Tuning a minibinder against a DUF2281 domain-containing protein from Polyangiaceae

Target sequence, possibly one domain of the protein: MATVAREQVIDLIEDLPSESLQELVRFIEYLRFRREQEAKEKAADVEAPLLAIIHRRLPPEDQRRLSALRASKEERALTPEEHAELLVYVERVEREDAERAQALVELSRLRRVPLAALMAELGLASGG

Starting binder sequence: MSEEVEELLKEIEKVRIEAAKKADYNDDEFLETKAKITEIIENASPEVREELREYRNGRYDDYDDPDEHIGTGSGDRMVTVVEVVLD

Co-folded model of the target and the binder:
């Protein structure tokens, strides 16, 4: 039953007693409420992966190692192994941050808010 | 390089310069800058984005220095966000 004509609905309810019409109205209200809740859940389902990406951080162990490599680089020439390790960390951090940036832009579009406002709402604004 | 790409690069550089004026860089500050640059690139036309890809590829061949990826704030450092968004 993919479509129901308006005349069919009118015909079905035409002889219904008042009590039955009241039940029908309550059911219609329930259907409308359910559809609204499904739409809200669907929006939340779309946003959840974006929020997960946005809030991602480098694990503490990796952050400490990256910081140590950066500090060593400021004091001396890194060995080839240290330099290669630093490059792996830098590439990972930059890729993950670019993904977070893309997620922020996408979320701002979904919520129809300016990027700066979104970042403030999420606690990510740098005070600008 | 077309005037549209030049204007796009100037806009990106303006955002980077404003970020560099802040004395205390943190992860969220860099993220805001990266997000602004991402938005600028994504708002550009497909033709401008393709032209930017060609500019990026030319620089990759000549100027890919690992040390330039380490938060130095040079104008060339716009590359990583541009690479991810354009890919």
């Amino acid at each position: 039953m993919a479509t129901v004509a308006r005349e069919q609905v009118i015909d079905l309810i035409e002889d219904l007693p008042s009590e039955s019409l009241q039940e029908l109205v309550r059911f219609i209200e329930y259907l409308r409420f359910r559809r609204e809740q499904e739409a809200k859940e669907k929006a939340a389902d779309v946003e959840a992966p974006l929020l997960a990406i946005i809030h991602r951080r480098l694990p503490p162990e990796d952050q400490r190692r990256l910081s140590a490599l950066r500090a060593s680089k400021e004091e001396r020439a890194l060995t080839p192994e240290e330099h290669a390790e630093l490059l792996v960390y830098v590439e990972r951090v930059e890729r993950e941050d670019a993904e977070r940036a893309q997620a922020l832009v996408e979320l701002s579009r979904l919520r129809r808010v300016p990027l700066a406002a979104l970042m403030a709402e999420l606690g990510l604004a740098s005070g600008g | 390089m077309s005037e549209e790409v030049e204007e796009l690069l100037k806009e990106i550089e303006k955002v980077r310069i404003e970020a560099a004026k802040k004395a205390d860089y943190n992860d969220d500050e860099f993220l805001e800058t990266k997000a602004k640059i991402t938005e600028i690139i994504e708002n550009a036309s497909p033709e401008v984005r393709e032209e930017l890809r060609e500019y990026r590829n030319g620089r990759y061949d000549d100027y890919d220095d690992p040390d330039e990826h380490i938060g130095t704030g040079s104008g060339d450092r716009m590359v990583t966000v541009v690479e991810v968004v354009l890919d």

The site is mostly helical. The target offers a nonpolar patch at Ala98, Ala101, Leu104, Val105, Leu115 and Met119, alongside charged residues including Arg57, Glu94, Asp97 and Arg109. The binder meets it with its second and fourth helices and nearby loops.

Every structure and binding effect described here is computed, not measured. Each step makes replacements in the baseline, the best binder so far, and is judged against it.

What does Lys22→Arg do to a loop residue that hydrogen-bonds to the target's Ser126? It is predicted to be neutral, so the baseline stays. Arginine finds no lasting partner, suggesting that this bond matters little.

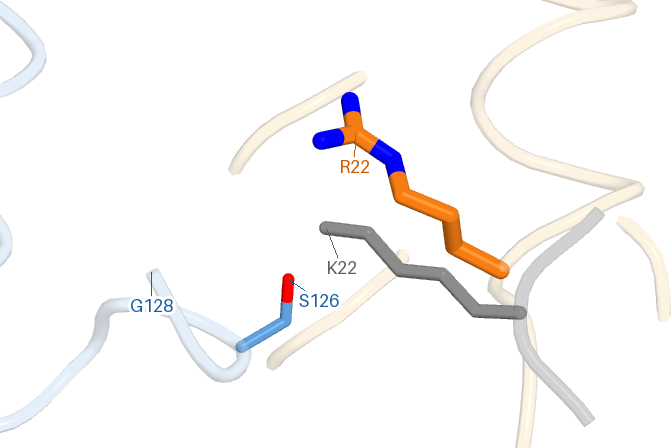
Lys22→Arg near the target's Ser126 and Gly128, with the old side chain gray, the new one orange and target residues blue. Each close-up shows one of several predicted models, with close polar atoms joined by dashes; the text follows the consensus of the predictions, so the two can differ.

How do Ile70→Arg, Arg77→Gln and Val81→Ile fare together? Loop residue Ile70 rests on the target's Lys73 and Leu86; in the fourth helix, Arg77 pairs with the target's Glu94 and Val81 has no regular partner. The trio brings a predicted gain and becomes the baseline. The binder's Arg70 grazes the target's Glu94, Gln77 packs against it, and Ile81 brushes the target's Ala98. The binder's Thr80 and Glu83 also engage the target's Arg95, so the helix may sit better, though no single replacement can be credited.

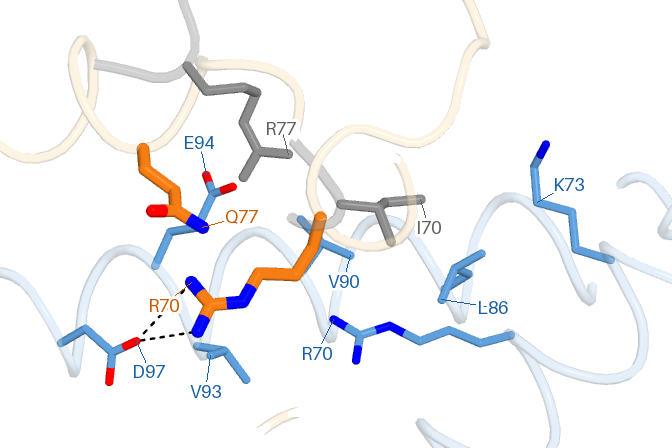
Ile70→Arg and Arg77→Gln with the target's Lys73, Leu86 and Glu94.

What follows from Asp27→Pro, Glu68→Ala and Thr80→Asn? In the loops, Asp27 hydrogen-bonds to the target's Gln63 and Glu68 has no stable contact; helical Thr80 lies against the target's Glu94 and Arg95. A large loss is predicted, with no reliable complex. Proline cannot make aspartate's side-chain bond, but any of the three could be responsible.

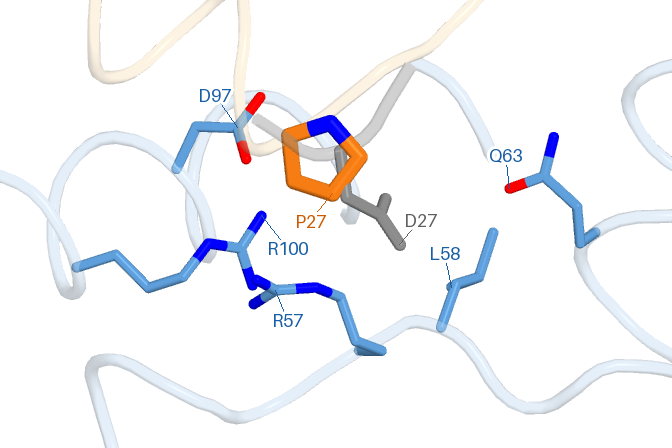
Asp27→Pro near the target's Arg57, Gln63 and Arg100.

Consider Glu32→Arg with Pro66→Leu: what happens? Glu32, in the second helix, leans on the target's Met119, while loop residue Pro66 has no persistent contact. The pair is expected to hurt badly, leaving the binder's placement uncertain. Charge reversal or a looser loop might explain it. Both are discarded.

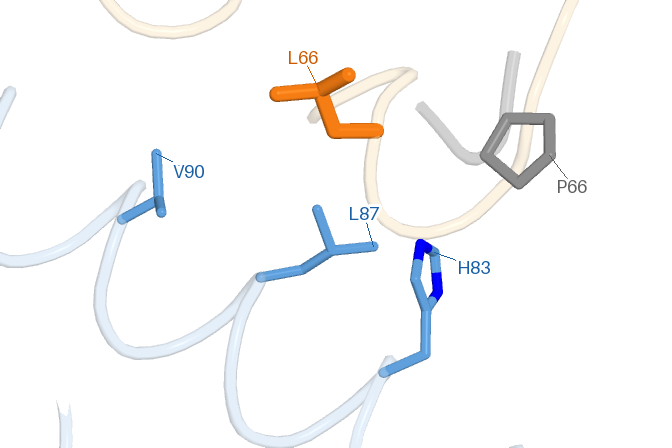
Pro66→Leu overlaid on the earlier pose, near the target's His83, Leu87 and Val90.

How about Tyr25→Trp with Glu32→Gln? Loop residue Tyr25 touches the target's Val93 and hydrogen-bonds to its Asp97, and Glu32 contacts its Met119. This is predicted to diminish binding sharply, and no dependable pose emerges. Tryptophan is bulkier and lacks the hydroxyl, a plausible cost that cannot be separated from the glutamine's effect.

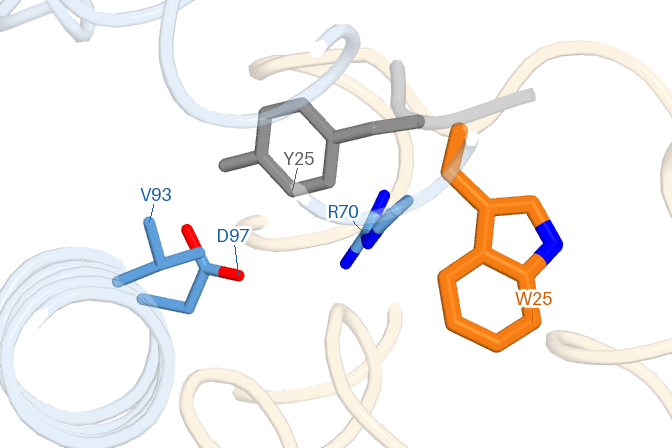
Tyr25→Trp overlaid on the earlier pose, near the target's Val93 and Asp97.

What comes of Arg70→Trp in the binder's loop, where arginine only skims the target's Glu94? It is predicted to be strongly deleterious, with no trustworthy docking. So light a contact explains little; perhaps the loop cannot house a rigid double ring.

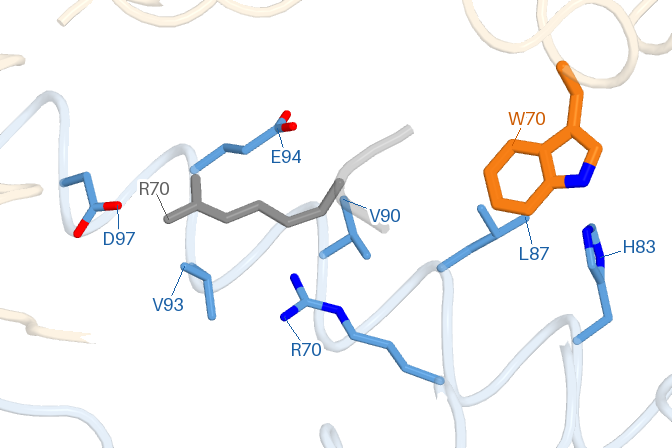
The binder's Arg70→Trp overlaid on the earlier pose, near the target's Val90, Val93 and Glu94.

Does Lys36→Asn matter, when this second-helix lysine just grazes the target's Leu115? It is expected to help, and joins the baseline. Asparagine touches Leu115 just as lightly, but the binder's Tyr25 now also nestles against the target's Leu58, Gln63 and Leu66. The benefit seems indirect, and local contacts do not explain it.

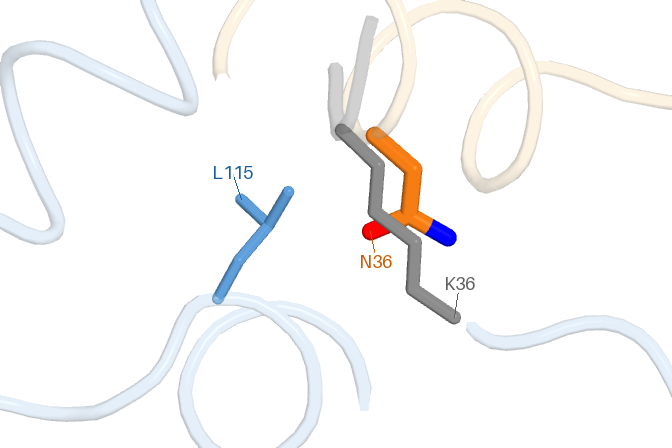
Lys36→Asn beside the target's Leu115.

What of Asp24→His with Glu32→Tyr? Loop residue Asp24 brushes the target's Ser67 and Arg70, and Glu32 rests on its Met119. The result is a large predicted loss. Tyr32 extends its reach to the target's Leu115, Ala116 and Gly127, but His24 holds nothing, and the binder's Tyr25 trades the target's Leu58 and Gln63 for the target's Arg70. Disturbing that loop may outweigh the added packing.

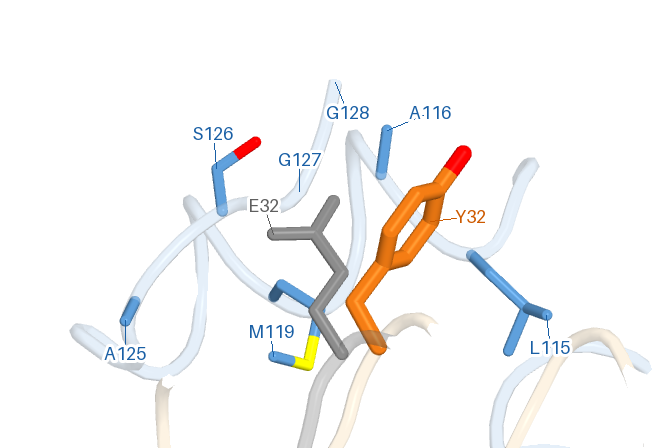
Glu32→Tyr with the target's Leu115, Ala116, Met119 and Gly127.

What is the effect of Glu83→Gln, at a fourth-helix residue salt-bridged to the target's Arg95? It is predicted to diminish binding greatly, and the complex cannot be modelled with confidence. Glutamine keeps the shape and drops the charge, but one variant cannot establish that the bridge is the cause.

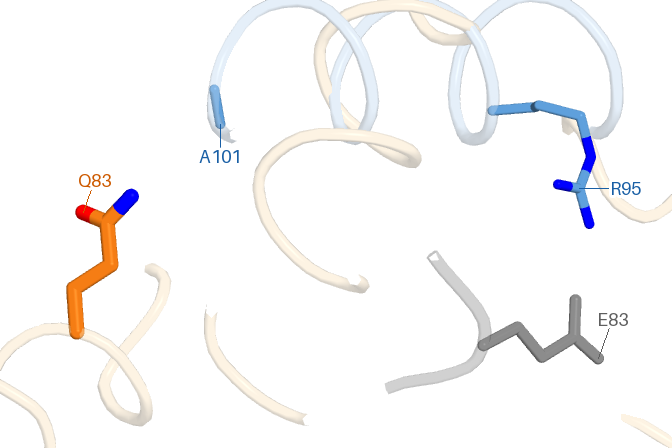
Glu83→Gln overlaid on the earlier pose, near the target's Arg95.

How does Asn43→Ser turn out, given that this second-helix asparagine hydrogen-bonds to the target's Arg109? A steep loss is predicted, without a credible pose. Serine may be too short to reach the arginine.

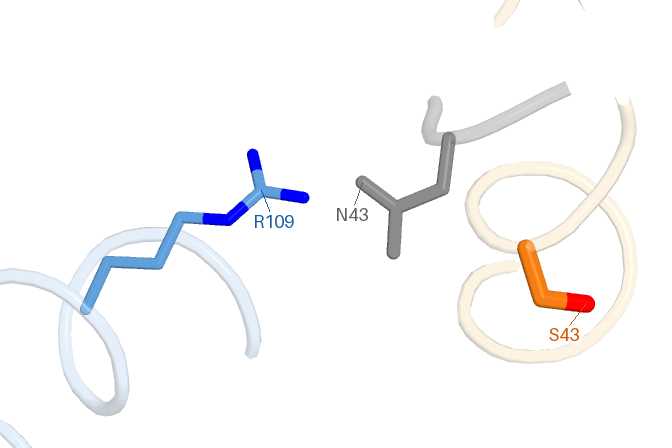
Asn43→Ser overlaid on the earlier pose, near the target's Arg109.

And Glu83→Lys, which reverses the charge paired with the target's Arg95? It is predicted to be neutral and is not adopted. Lysine has no lasting contact, while the binder's Glu39 picks up the target's Leu115. The bridge thus appears dispensable, leaving glutamine's result unexplained.

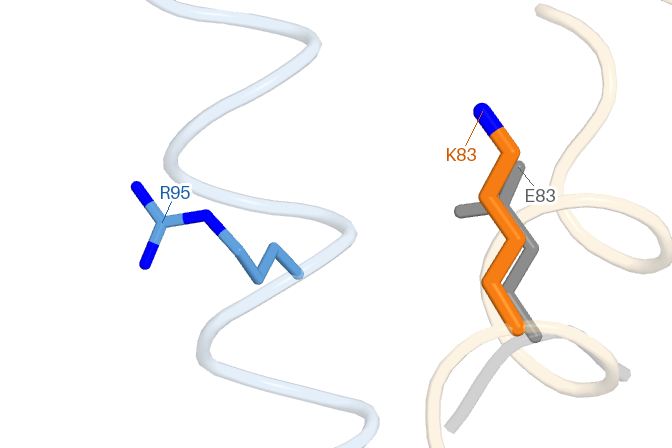
Glu83→Lys near the target's Arg95.

What do Asp27→Val and Glu83→Asp produce? Asp27 lies on the target's Arg57 and hydrogen-bonds to its Gln63 and the backbone of its Leu58, and reaches its Arg100 through a backbone bond of its own. Glu83 pairs with the target's Arg95. The combination is expected to hurt severely, and no clear binding mode remains. Valine cannot make side-chain hydrogen bonds, though the shortened acid may also contribute.

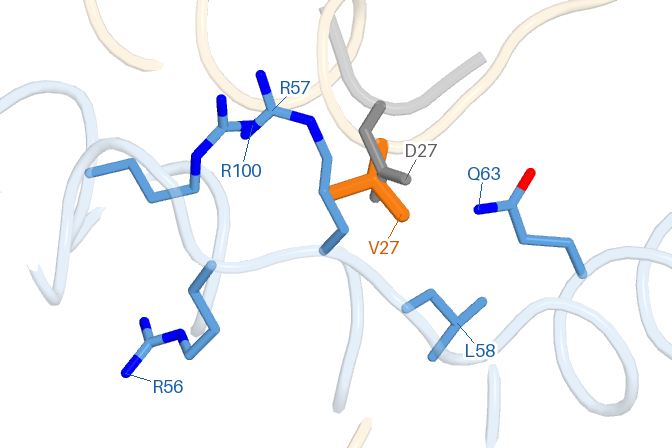
Asp27→Val overlaid on the earlier pose, near the target's Arg57, Leu58, Gln63 and Arg100.

Where does Val85→Asp lead, at a fourth-helix position that lightly meets the target's Gln102? It gives a large predicted loss. That light contact persists and the binder's Glu39 gains the target's Leu115, but the binder's Tyr25 leaves the target's Leu58, Gln63 and Leu66. Aspartate suits helices poorly and may unsettle the binder.

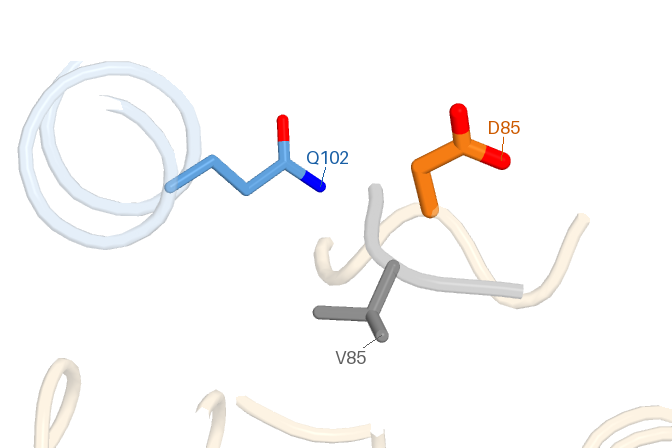
Val85→Asp beside the target's Gln102.

How do Thr80→Asp and Val84→Lys compare with the baseline? Thr80 packs against the target's Glu94 and Arg95; Val84, a turn along, covers its Ala98, Glu99 and Gln102 and bonds to that glutamine through the backbone. The pair is predicted to be highly deleterious. Asp80 disengages, Lys84 retains only Ala98, and the binder's Glu83 loses its bridge. This closely packed face probably suits compact, uncharged side chains.

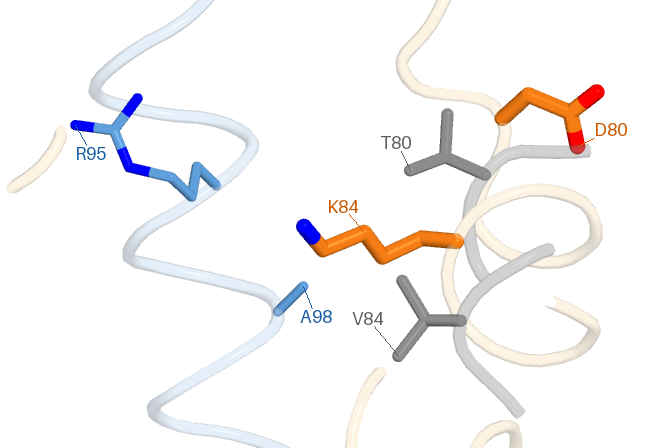
Thr80→Asp and Val84→Lys near the target's Arg95 and Ala98, with the old binder overlaid on the new pose.

What results from Lys34→Arg and Glu39→Trp in the second helix? Lys34 pairs with the target's Asp97, and Glu39 lies on its Val105. A loss is predicted, so neither stays. Arg34 bridges to the target's Glu94 as well as Asp97, while Trp39 finds no new partner. Elsewhere the binder's Asn26 and Ile81 gain contacts, but its Tyr25, Asn43 and Gln77 lose some. The larger side chains may shift the fit unfavorably.

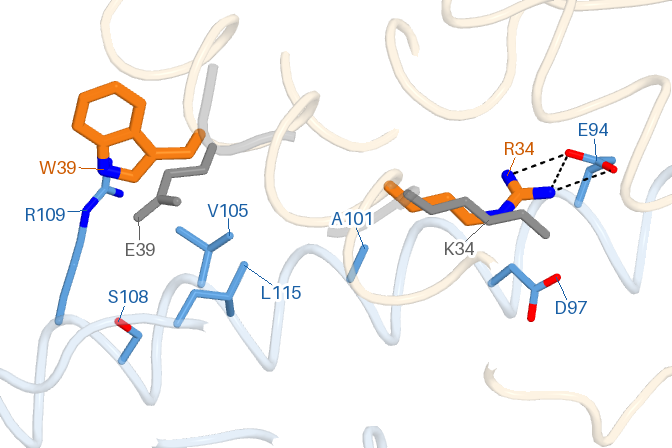
Lys34→Arg and Glu39→Trp with the target's Glu94, Asp97 and Val105.

What about Ala35→Leu with Val84→Lys? Ala35, in the second helix, sits against the target's Ala101 and Leu115, and Val84 against its Ala98, Glu99 and Gln102. These are expected to hurt greatly, with no convincing pose. Leucine may crowd a tight spot, but Lys84 belonged to another losing pair and could suffice.

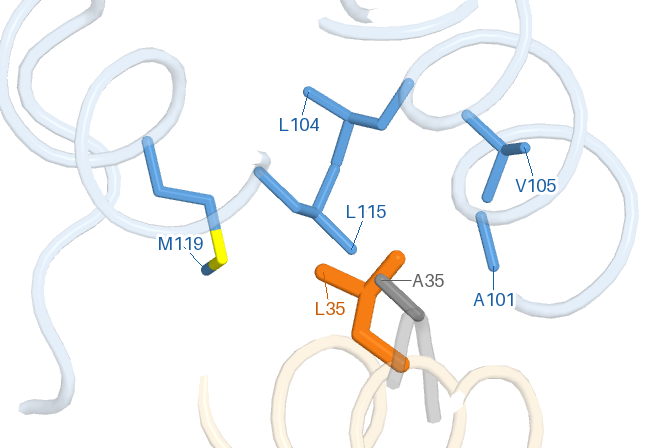
Ala35→Leu near the target's Ala101, Leu104 and Leu115.

How do Thr38→Ile and Gly75→Tyr play out? Thr38, in the second helix, contacts the target's Ala101, Gln102 and Val105; loop residue Gly75 has no regular partner. Together they are predicted to boost binding and enter the baseline. Ile38 adds the target's Ala98, Tyr75 settles on its Val90, and the binder's Lys34 and Gln77 form a salt bridge and a hydrogen bond, respectively, with the target's Glu94. Covering more nonpolar surface is the likely reason, though each replacement's share is unknown.

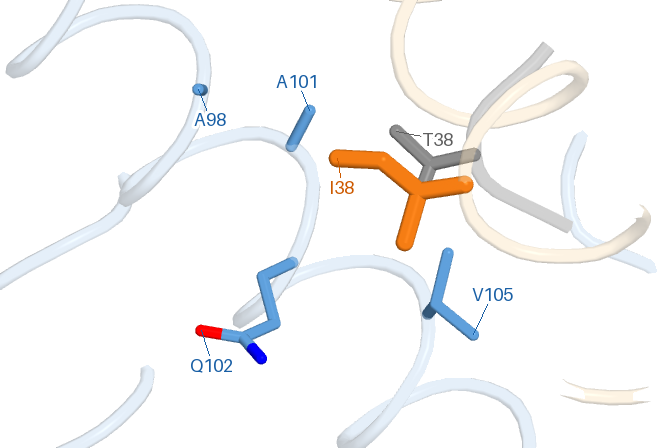
Thr38→Ile with the target's Ala98, Ala101, Gln102 and Val105.

What does Gly73→Arg do at a loop position with no stable target contact? Predicted binding is essentially unchanged, and glycine stays. The arginine skims the target's Glu94, while the binder's Ala19 and Lys22 lose backbone hydrogen bonds to the target's Arg70. These changes may cancel, or matter little.

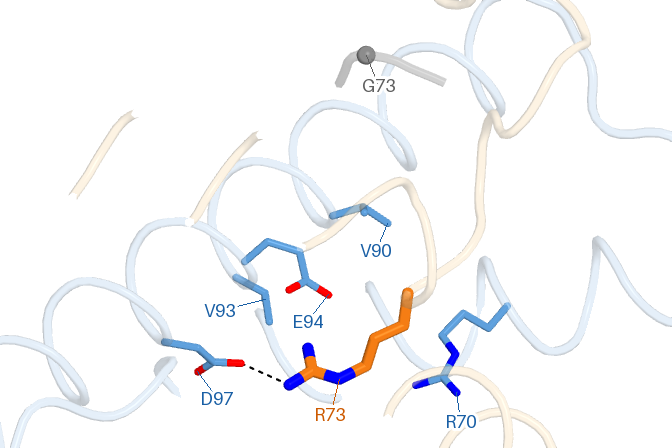
Gly73→Arg near the target's Arg70 and Glu94, with the old binder overlaid on the new pose.

The best design carries Lys36→Asn, Thr38→Ile, Ile70→Arg, Gly75→Tyr, Arg77→Gln and Val81→Ile. Its interface is confidently modelled, with a large predicted gain over the start.

Its sequence: MSEEVEELLKEIEKVRIEAAKKADYNDDEFLETKANIIEIIENASPEVREELREYRNGRYDDYDDPDEHRGTGSYDQMVTIVEVVLD

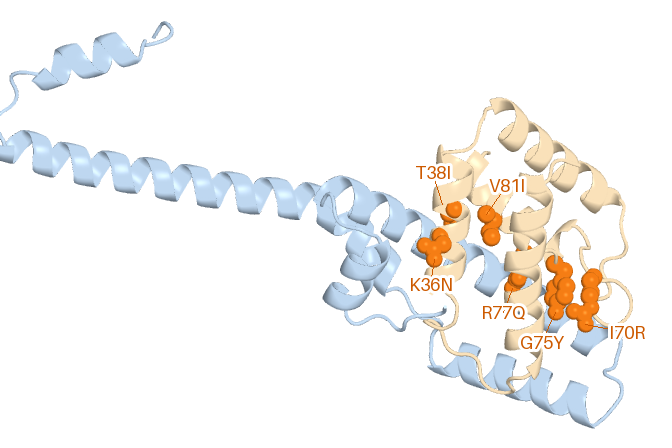
The final complex, with the target pale blue, the binder pale orange and side chains differing from the start as orange spheres.

The predictions favor a binder that covers the target's patch around Ala101 with nonpolar Leu31, Ala35 and Ile38, and lays compact, uncharged Thr80 and Val84 along the target's Glu94 to Gln102 stretch. The binder's Tyr25 supplies a ring for the target's Leu58, Leu66 and Val93 and a hydrogen bond for its Asp97, while the binder's Tyr75 covers the target's Val90. Around these, the favored design uses acidic Asp27, Asp28 and Glu42 against the target's Arg57, Arg100 and Arg109, basic Lys34 against the target's Glu94 and Asp97, and polar Gln77 against that same Glu94.

The predictions argue against serine at binder position 43, tryptophan at 70, glutamine at 83 and aspartate at 85, each tested alone. More tentatively, since these came in combinations, they discourage replacing the binder's Tyr25, Asp27 or Glu32, enlarging its Ala35, or putting charge at its positions 80 and 84.